# Computational notebook: an antibody Fv against an Xre family transcriptional regulator

The target is an Xre family transcriptional regulator from Acinetobacter, possibly one domain of it.

Target sequence: MLANNAARRTVINETDVALARRKAALTQEQFASILGVSKRTLESWEQGIRRPSGAAQSLIKLFILNPEFVKESLA

Starting antibody, heavy and light chains: VH: EVQLQESGPGLVKPSETLSLTCTVSGDSVSSRVWNWIRQPPGRALEWMGYITSRGTLYYSLSLRSRITISRDTSKNQYSLRLSSVTAADTAMYYCALSKRGSDALLYWGQGTTVTVSS VL: DIVLTQSPSSLSASVGDRVTITCRASESFDPLEEELLHWFQQKPGKAPKLLIYLASTLASGVPSRFSGSGSGTDFTLTISSLQPEDFATYYCQQEGDDTDTFGQGTKLEIK

This is the structural model for those sequences.
């Protein structure tokens, strides 16, 4: 229920990025690798230093909704 | 409203450690991203590294083996140490604050010159 | 790592001219990231001042005659009508995976 509410938000915040990674049971390094971004980028998103682009926000929403499917699809 | 001021010795001998401090007012050193940048005389700006609110450190590849950035929350300061300096480390040194929501360097100190010379 | 090459290295122009300065990155931006390219103005003896961030967003308090554009590897800074106070050196900066990089600078002189 709460994870689905995060996936429906217009804007992904830093706690949503951390939630997506936690639901996928991944380290920052592993999650960054699957997303195709640097660990620095992912840390910056999780700390609110930088914002993900619109495309990245959509991908994070998908991870929140179905982490295992997305994880396997991008691996 | 946020102010940054660099301080430290203006002259450092070769092979010794350059040590600078940035005093911050108008924000907490533990809540933002704090940078060091330098500029050798007549040359381009060079980003050296930063420390995040969580204490995560990122250092430029060229300086990574010689640089340490740290913070002191009780004094609201953060610091730069650069070991084994040579004449190539002579520069104007700046502290700077990244903008919220982007990593752009929004607020800068006035800079302090450090000369490496015998 | 990323190398930023600015063109030209220096130029002279008259008050009222339209001026463009280019910045070319050696590697393209990741589409999952915003364009992490920033522009700074530095006057002699002063700290740099942020003009444009994220390629095209004007920083607060910066005159509207300044604008930024571009994506991928090619970026431009434009001054639509040059003023005497615009005499300065201009730098682009890109955030990289491990190291942030500045371009070598473009010195703008007023005739």
């Amino acid at each position: 229920m709460l994870a689905n509410n995060a996936a429906r938000r217009t804007v992904i915040n830093e706690t949503d990025v951390a939630l997506a990674r936690r639901k996928a049971a991944l380290t920052q390094e592993q999650f960054a690798s699957i997303l195709g971004v640097s660990k620095r980028t992912l840390e910056s998103w999780e700390q609110g230093i930088r914002r993900p682009s619109g495309a990245a926000q959509s991908l994070i929403k998908l991870f929140i909704l179905n982490p295992e499917f997305v994880k396997e699809s991008l691996a | 409203e946020v102010q940054l001021q660099e301080s430290g010795p203006g002259l450092v001998k070769p092979s010794e450690t350059l040590s600078l401090t940035c005093t911050v007012s108008g924000d907490s050193v533990s809540s933002r991203v704090w940078n060091w940048i330098r500029q050798p005389p007549g040359r381009a700006l060079e980003w050296m590294g930063y420390i995040t609110s969580r204490g995560t450190l990122y250092y430029s590849l060229s300086l990574r083996s010689r640089i340490t950035i740290s913070r002191d929350t009780s004094k609201n300061q953060y610091s730069l140490r650069l070991s084994s300096v040579t004449a190539a480390d002579t520069a104007m040194y700046y502290c700077a604050l990244s903008k919220r929501g982007s990593d752009a360097l929004l607020y800068w100190g006035q800079g302090t010159t450090v000369t490496v010379s015998s | 790592d990323i190398v930023l090459t600015q063109s030209p290295s220096s130029l002279s122009a008259s008050v009222g001219d339209r001026v463009t300065i280019t910045c070319r990155a050696s590697e393209s931006f990741d589409p999952l990231e915003e364009e992490l390219l920033h522009w700074f103005q530095q006057k002699p003896g002063k700290a740099p001042k942020l003009l444009i961030y994220l390629a095209s967003t004007l920083a607060s308090g910066v005159p509207s005659r300044f604008s930024g554009s571009g994506s991928g590897t090619d970026f431009t800074l434009t001054i639509s009508s040059l003023q005497p106070e615009d005499f300065a050196t201009y730098y682009c900066q890109q955030e990289g995976d491990d190291t942030d990089t500045f371009g070598q600078g473009t010195k703008l002189e007023i005739k």

Every structure described here, and every gain, loss or tie, was computed rather than measured at the bench. Residues are numbered sequentially along each chain.

## 1. Heavy-chain K99Q

The first mutation was K99Q in CDR-H3. In the starting design, K99 made only marginal contact with the target's I49.

The mutant outperformed the template in silico and became the new template. Q99 touched I49 as lightly as K99 had, so the contacts do not explain the gain. One possibility is that removing a positive charge helped near a target surface rich in arginine.

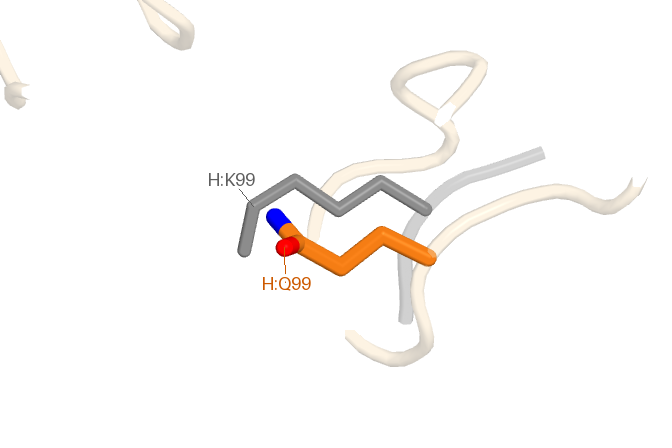
Close-up of heavy-chain K99Q, with the old side chain in gray and the new one in orange; no target residue is close enough to be drawn. Dashes in these pictures mark polar contacts in a single prediction; a bond that most other predictions lack is treated as absent in the text.

## 2. Light-chain D100F

This round changed D100 in CDR-L3, which formed a salt bridge with the target's R40.

The mutant was a poorer predicted binder, and the template stayed as it was. F100 still lay against R40, but the salt bridge was gone. The likely reason is charge: phenylalanine can cover an arginine but cannot neutralize it.

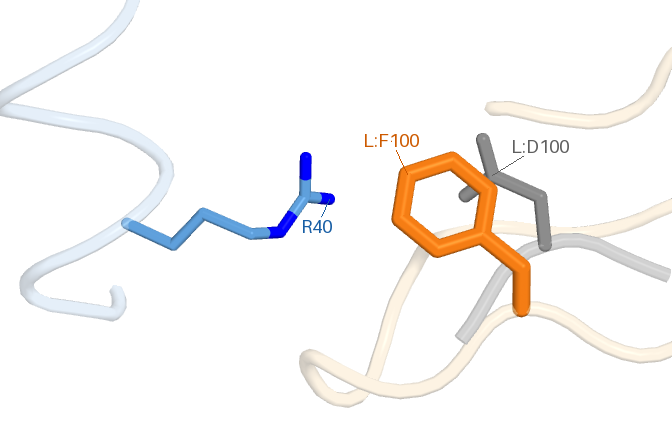
Close-up of light-chain D100F beside the target's R40.

## 3. Heavy-chain Y58Q

Y58 in CDR-H2 rested against the target's R40 and hydrogen-bonded to its E43. The mutation replaced it with glutamine.

The calculation disfavored the change, and the template was kept. Q58 held no lasting contact with the target. Heavy-chain T52 now touched Q47 and heavy-chain D103 gained a salt bridge with R50, while heavy-chain G101 lost a backbone pairing with I49. Glutamine is smaller than tyrosine and not aromatic, which probably left R40 less well covered.

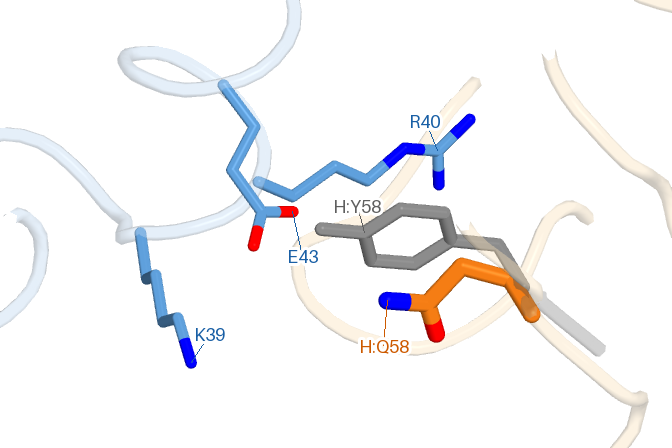
Close-up of heavy-chain Y58Q with the target's K39, R40 and E43.

## 4. Heavy-chain Y50F and T52I, with light-chain D98E

Three mutations were made together. In CDR-H2, Y50 contacted the target's R40 and hydrogen-bonded to it, while T52 hydrogen-bonded to Q47 and touched I49. In CDR-L3, D98 only grazed R40.

The trio underperformed in silico and was not carried forward. F50 still covered R40 and I52 sat against E43 and I49, but both hydrogen bonds were lost; E98 changed little. Elsewhere, heavy-chain S31, R54 and D103 gained polar contacts, while heavy-chain G101 and light-chain P31 each lost a hydrogen bond. Losing two side-chain hydroxyls may have cost more than the added nonpolar surface returned, but the trio cannot be separated.

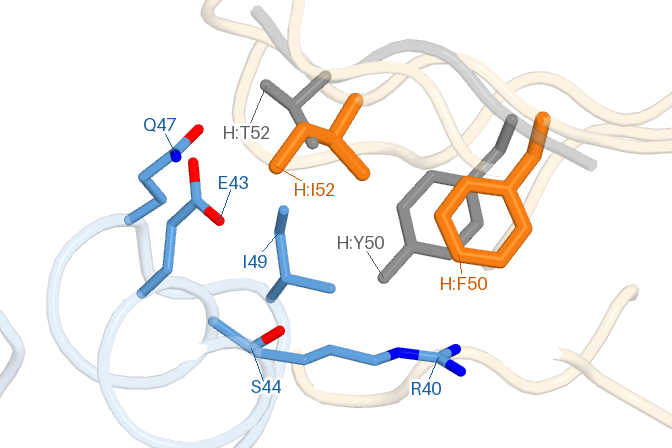
Close-up of heavy-chain T52I and Y50F with the target's R40, E43, S44, Q47 and I49.

## 5. Heavy-chain S102K

S102 in CDR-H3 met the target through a backbone-to-backbone hydrogen bond with I49. The mutation put lysine there.

The result was a tie, and the template did not change. K102 lost the backbone pairing and only brushed I49. That bond was apparently dispensable in the model, and lysine found no charged partner to repay its loss.

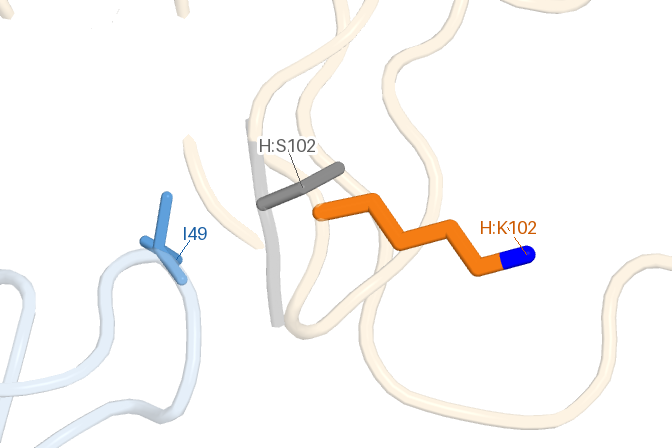
Close-up of heavy-chain S102K beside the target's I49.

## 6. Light-chain D30E

D30 in CDR-L1 sat at the edge of the target's G36 and V37, with little real contact. This round lengthened it to glutamate.

The calculation saw no meaningful difference, so the template stayed. E30 had no stable contact, and neighboring light-chain P31 lost its backbone hydrogen bond to S53. Since the charge was unchanged and there was little contact to lose, a neutral result is unsurprising.

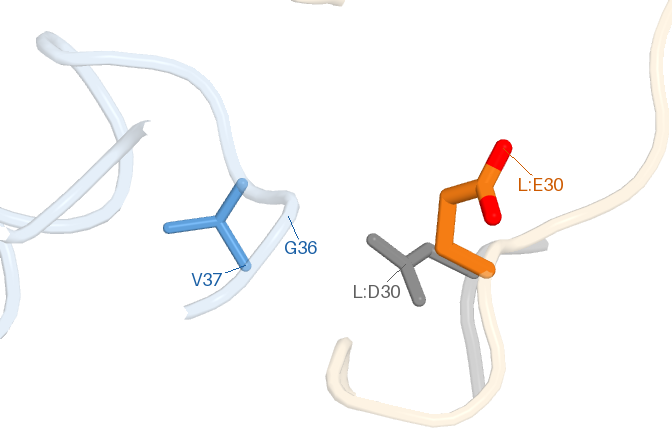
Close-up of light-chain D30E near the target's G36 and V37.

## 7. Heavy-chain Y50S

Here Y50, which covered the target's R40 and hydrogen-bonded to it, was cut back to serine on its own.

The mutant was about level with the template, which was retained. S50 no longer reached the target steadily, and heavy-chain D103 lost its contact with R50. In exchange, the side chain of heavy-chain R54 hydrogen-bonded to the backbone of E46. That new bond may have offset the loss, with other binder residues still holding R40.

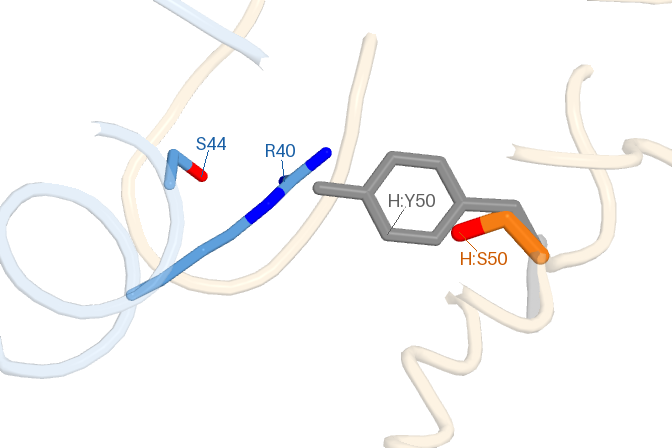
Close-up of heavy-chain Y50S with the target's R40 and S44.

## 8. Light-chain L32T

L32 in CDR-L1 nestled against the target's V37, A55 and A56, and its backbone hydrogen-bonded to S53. The mutation was to threonine.

This was a far poorer predicted binder, and the template was kept. The model could not place the mutant reliably on the target, so there are no new contacts to interpret. Threonine is smaller and more polar than leucine, and probably filled this nonpolar patch badly.

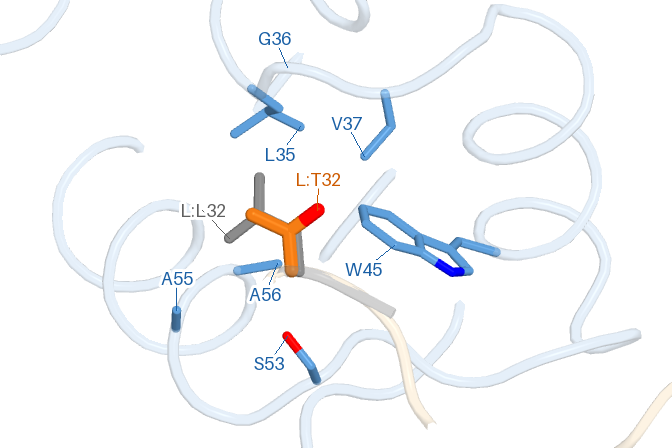
Close-up of light-chain L32T with the target's L35, G36, V37, W45, S53, A55 and A56.

## 9. Light-chain D30H

This round returned to light-chain D30, still only grazing the target's G36 and V37, and replaced it with histidine.

The mutant was favored by the calculation and became the new template. The side chain of H30 hydrogen-bonded to the backbone of G36 and lay against both G36 and V37. Two contacts with R50 disappeared: one from heavy-chain D103 and a salt bridge from light-chain E33. Histidine is larger than aspartate and both aromatic and polar, which plausibly let it do two jobs here.

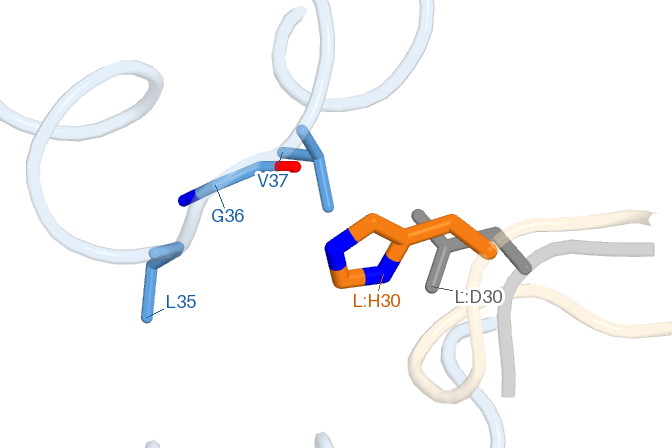
Close-up of light-chain D30H with the target's L35, G36 and V37.

## 10. Light-chain H30M

The same position was then changed from histidine to methionine, putting at stake the hydrogen bond to G36 and the contact with V37.

The mutant underperformed by a wide margin in silico, so H30 stayed in the template. M30 touched G36 but made no hydrogen bond. Light-chain E33 picked up contacts with V37 and S38, while heavy-chain D103 lost its salt bridge with R40 and heavy-chain G101 lost backbone pairings with G48 and R51. Methionine's side chain cannot replace histidine's polar contact, which may be part of the reason for the drop.

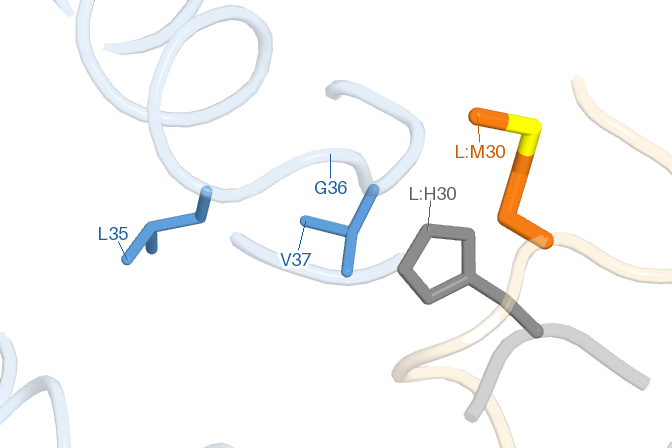
Close-up of light-chain H30M with the target's L35, G36 and V37.

## 11. Light-chain E33M

E33 in CDR-L1 touched the target's T41 and hydrogen-bonded to it. The mutation made it methionine.

The calculation favored the change, and it joined the template. M33 kept the contact with T41 without the hydrogen bond. Heavy-chain W47 now covered R40, and heavy-chain T56 both touched and hydrogen-bonded to E43. Against that, heavy-chain G101 lost its pairing with R51, and light-chain E95 and G96 lost their bonds to R40. The mixed contacts do not settle the cause; a nonpolar side chain may simply suit this spot better than a charge with no salt bridge.

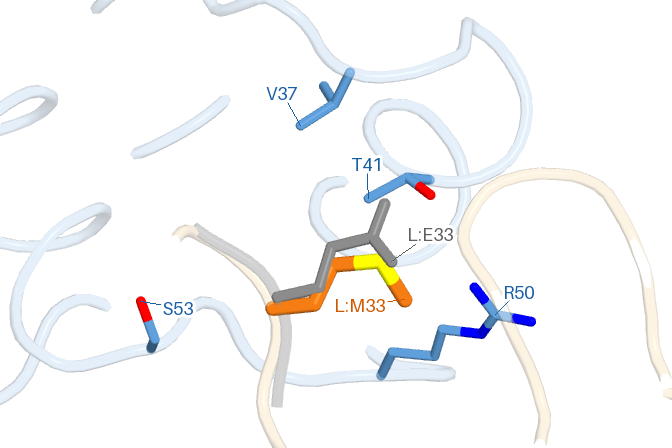
Close-up of light-chain E33M with the target's V37, T41, R50 and S53.

## 12. Heavy-chain Y50V and S53Q, with light-chain D100R

Three mutations came together again. Heavy-chain Y50 covered and hydrogen-bonded to the target's R40, heavy-chain S53 barely met Q47, and light-chain D100 formed salt bridges with R40 and R50.

The combination was a far poorer predicted binder and was dropped. V50 hardly reached R40, although the side chain of Q53 hydrogen-bonded to the backbone of Q47. R100 set a positive charge close to R40 and R50, and the new contacts of heavy-chain W47 and T56 vanished. Repulsion between like charges is a likely contributor, though this round cannot isolate it.

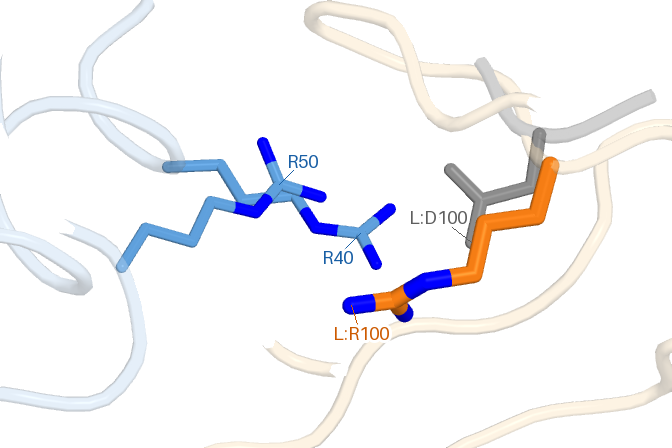
Close-up of light-chain D100R near the target's R40 and R50.

## 13. Heavy-chain V33A and S53L, with light-chain T99D

Heavy-chain V33 in CDR-H1 rested on the target's I49, heavy-chain S53 in CDR-H2 barely met Q47, and light-chain T99 in CDR-L3 skimmed R40. All three were changed at once.

The trio outperformed the template in silico and replaced it. A33 still touched I49, and D99 stayed marginal. L53 lay against I49, and its backbone hydrogen-bonded to Q47, as did that of heavy-chain R54. Heavy-chain G101 regained its pairing with R51, while heavy-chain S102 lost its own with I49. Leucine's nonpolar contact with I49 may have helped, but credit cannot be divided among the three.

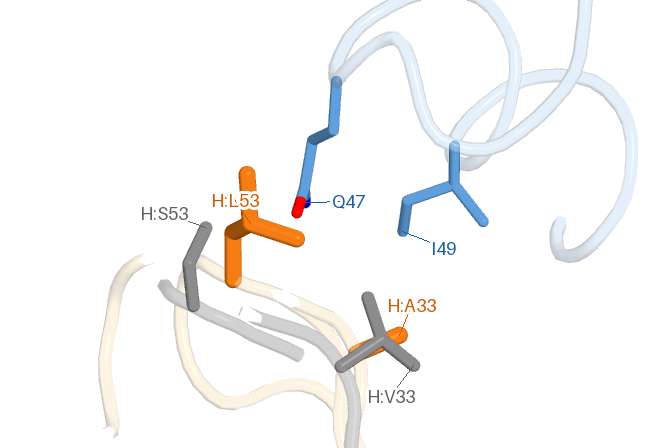
Close-up of heavy-chain S53L and V33A with the target's Q47 and I49.

## 14. Heavy-chain R54S

R54 in CDR-H2 touched the target's Q47 and hydrogen-bonded to it through its backbone. The mutation was to serine.

The two designs came out about equal, and the template stood. S54 hydrogen-bonded to E43 and Q47. Heavy-chain T52 moved onto E43, losing its hydrogen bond to Q47, while heavy-chain L53 gained contact with Q47. Small and polar, serine seems to have traded one set of contacts for another of similar worth.

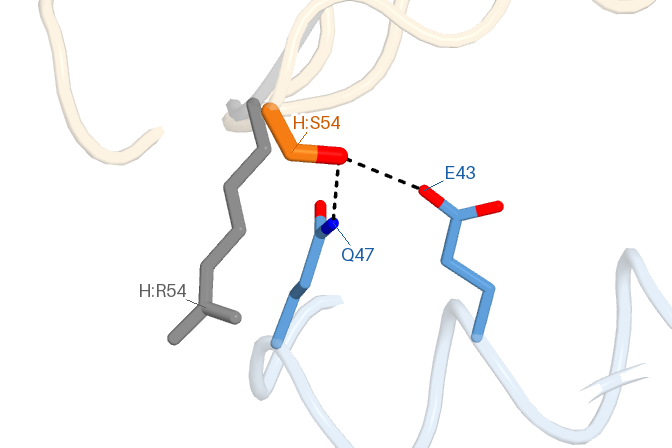
Close-up of heavy-chain R54S with the target's E43 and Q47.

## 15. Heavy-chain S31R

S31 in CDR-H1 had no stable contact with the target. Arginine took its place.

The calculation neither favored nor disfavored the change, and the template was unchanged. R31 made no stable contact either; the only difference was a touch between light-chain H30 and G36. A side chain that does not engage the target would be expected to matter little.

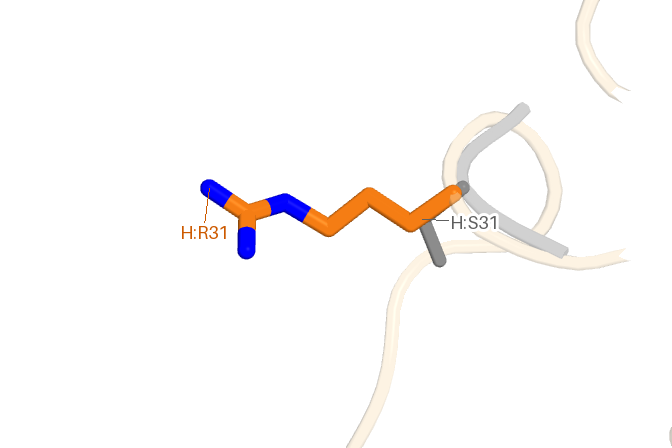
Close-up of heavy-chain S31R; no target residue is close enough to be drawn.

## 16. Light-chain E95N

E95 in CDR-L3 formed a salt bridge with the target's R50. The mutation removed its charge.

Predicted binding was essentially unchanged, and the template was kept. N95 only skirted R50. Heavy-chain L53 reached Q47, heavy-chain S102 paired with I49 and light-chain H30 touched G36. Heavy-chain D103 and light-chain D100 also carried negative charge to R50, which may be why this salt bridge could be spared.

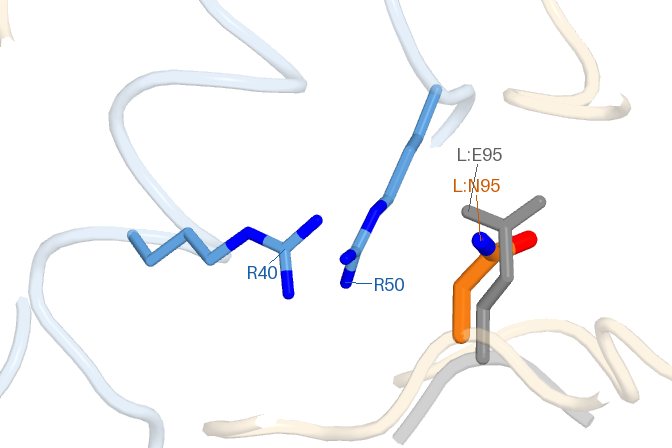
Close-up of light-chain E95N with the target's R40 and R50.

## 17. Light-chain H30W

Light-chain H30, hydrogen-bonded to the backbone of the target's G36 and resting on V37, was changed to tryptophan.

The mutant was strongly disfavored by the calculation, and the template was retained. W30 made no stable contact, light-chain L32 lost touch with L35, and light-chain E34 lost touch with R51. Tryptophan is bulkier than histidine and probably did not fit here.

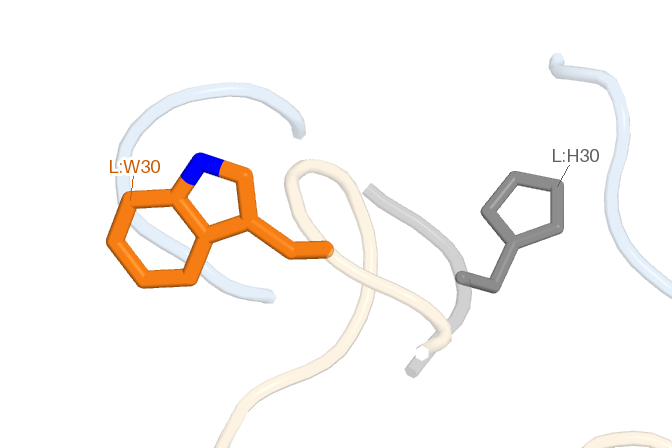
Close-up of light-chain H30W, with the old binder laid onto the new pose; no target residue is close enough to be drawn.

## The best design

The best design was the template set in round 13. It carries heavy-chain K99Q, V33A and S53L, and light-chain D30H, E33M and T99D. It is a far better predicted binder than the starting antibody.

Final antibody, heavy and light chains: VH: EVQLQESGPGLVKPSETLSLTCTVSGDSVSSRAWNWIRQPPGRALEWMGYITLRGTLYYSLSLRSRITISRDTSKNQYSLRLSSVTAADTAMYYCALSQRGSDALLYWGQGTTVTVSS VL: DIVLTQSPSSLSASVGDRVTITCRASESFHPLMEELLHWFQQKPGKAPKLLIYLASTLASGVPSRFSGSGSGTDFTLTISSLQPEDFATYYCQQEGDDDDTFGQGTKLEIK

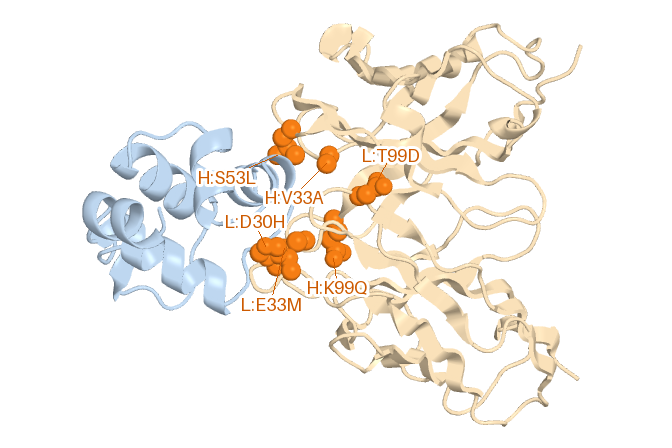
The whole final complex, with the target in pale blue, the binder in pale orange and the side chains that differ from the start as orange spheres.

## What this target wants from a binder

The predictions favor a nonpolar side chain at light-chain 32, against the target's V37, A55 and A56; threonine there was very costly. Beside it, light-chain 30 favors histidine, which bonds to G36 and covers V37. Aspartate was weaker, glutamate no better than aspartate, and methionine and tryptophan far worse than histidine.

Around the target's R40 and R50, the predictions favor negative charge at light-chain 100. Phenylalanine lost there, and arginine was part of a combination that fared far worse. Heavy-chain 58 favors tyrosine over glutamine, spanning R40 and E43.

Methionine is preferred to glutamate at light-chain 33, and glutamine to lysine at heavy-chain 99, though the contacts explain neither well. Leucine at heavy-chain 53, against I49, is promising but was tested only alongside two other mutations.

Heavy-chain 31, 54 and 102 and light-chain 95 each tolerated the one change tried, as did heavy-chain 50 when cut to serine alone. What to avoid, on these predictions, is shrinking or adding polarity at light-chain 32, giving up the histidine at light-chain 30, and losing the negative charge at light-chain 100.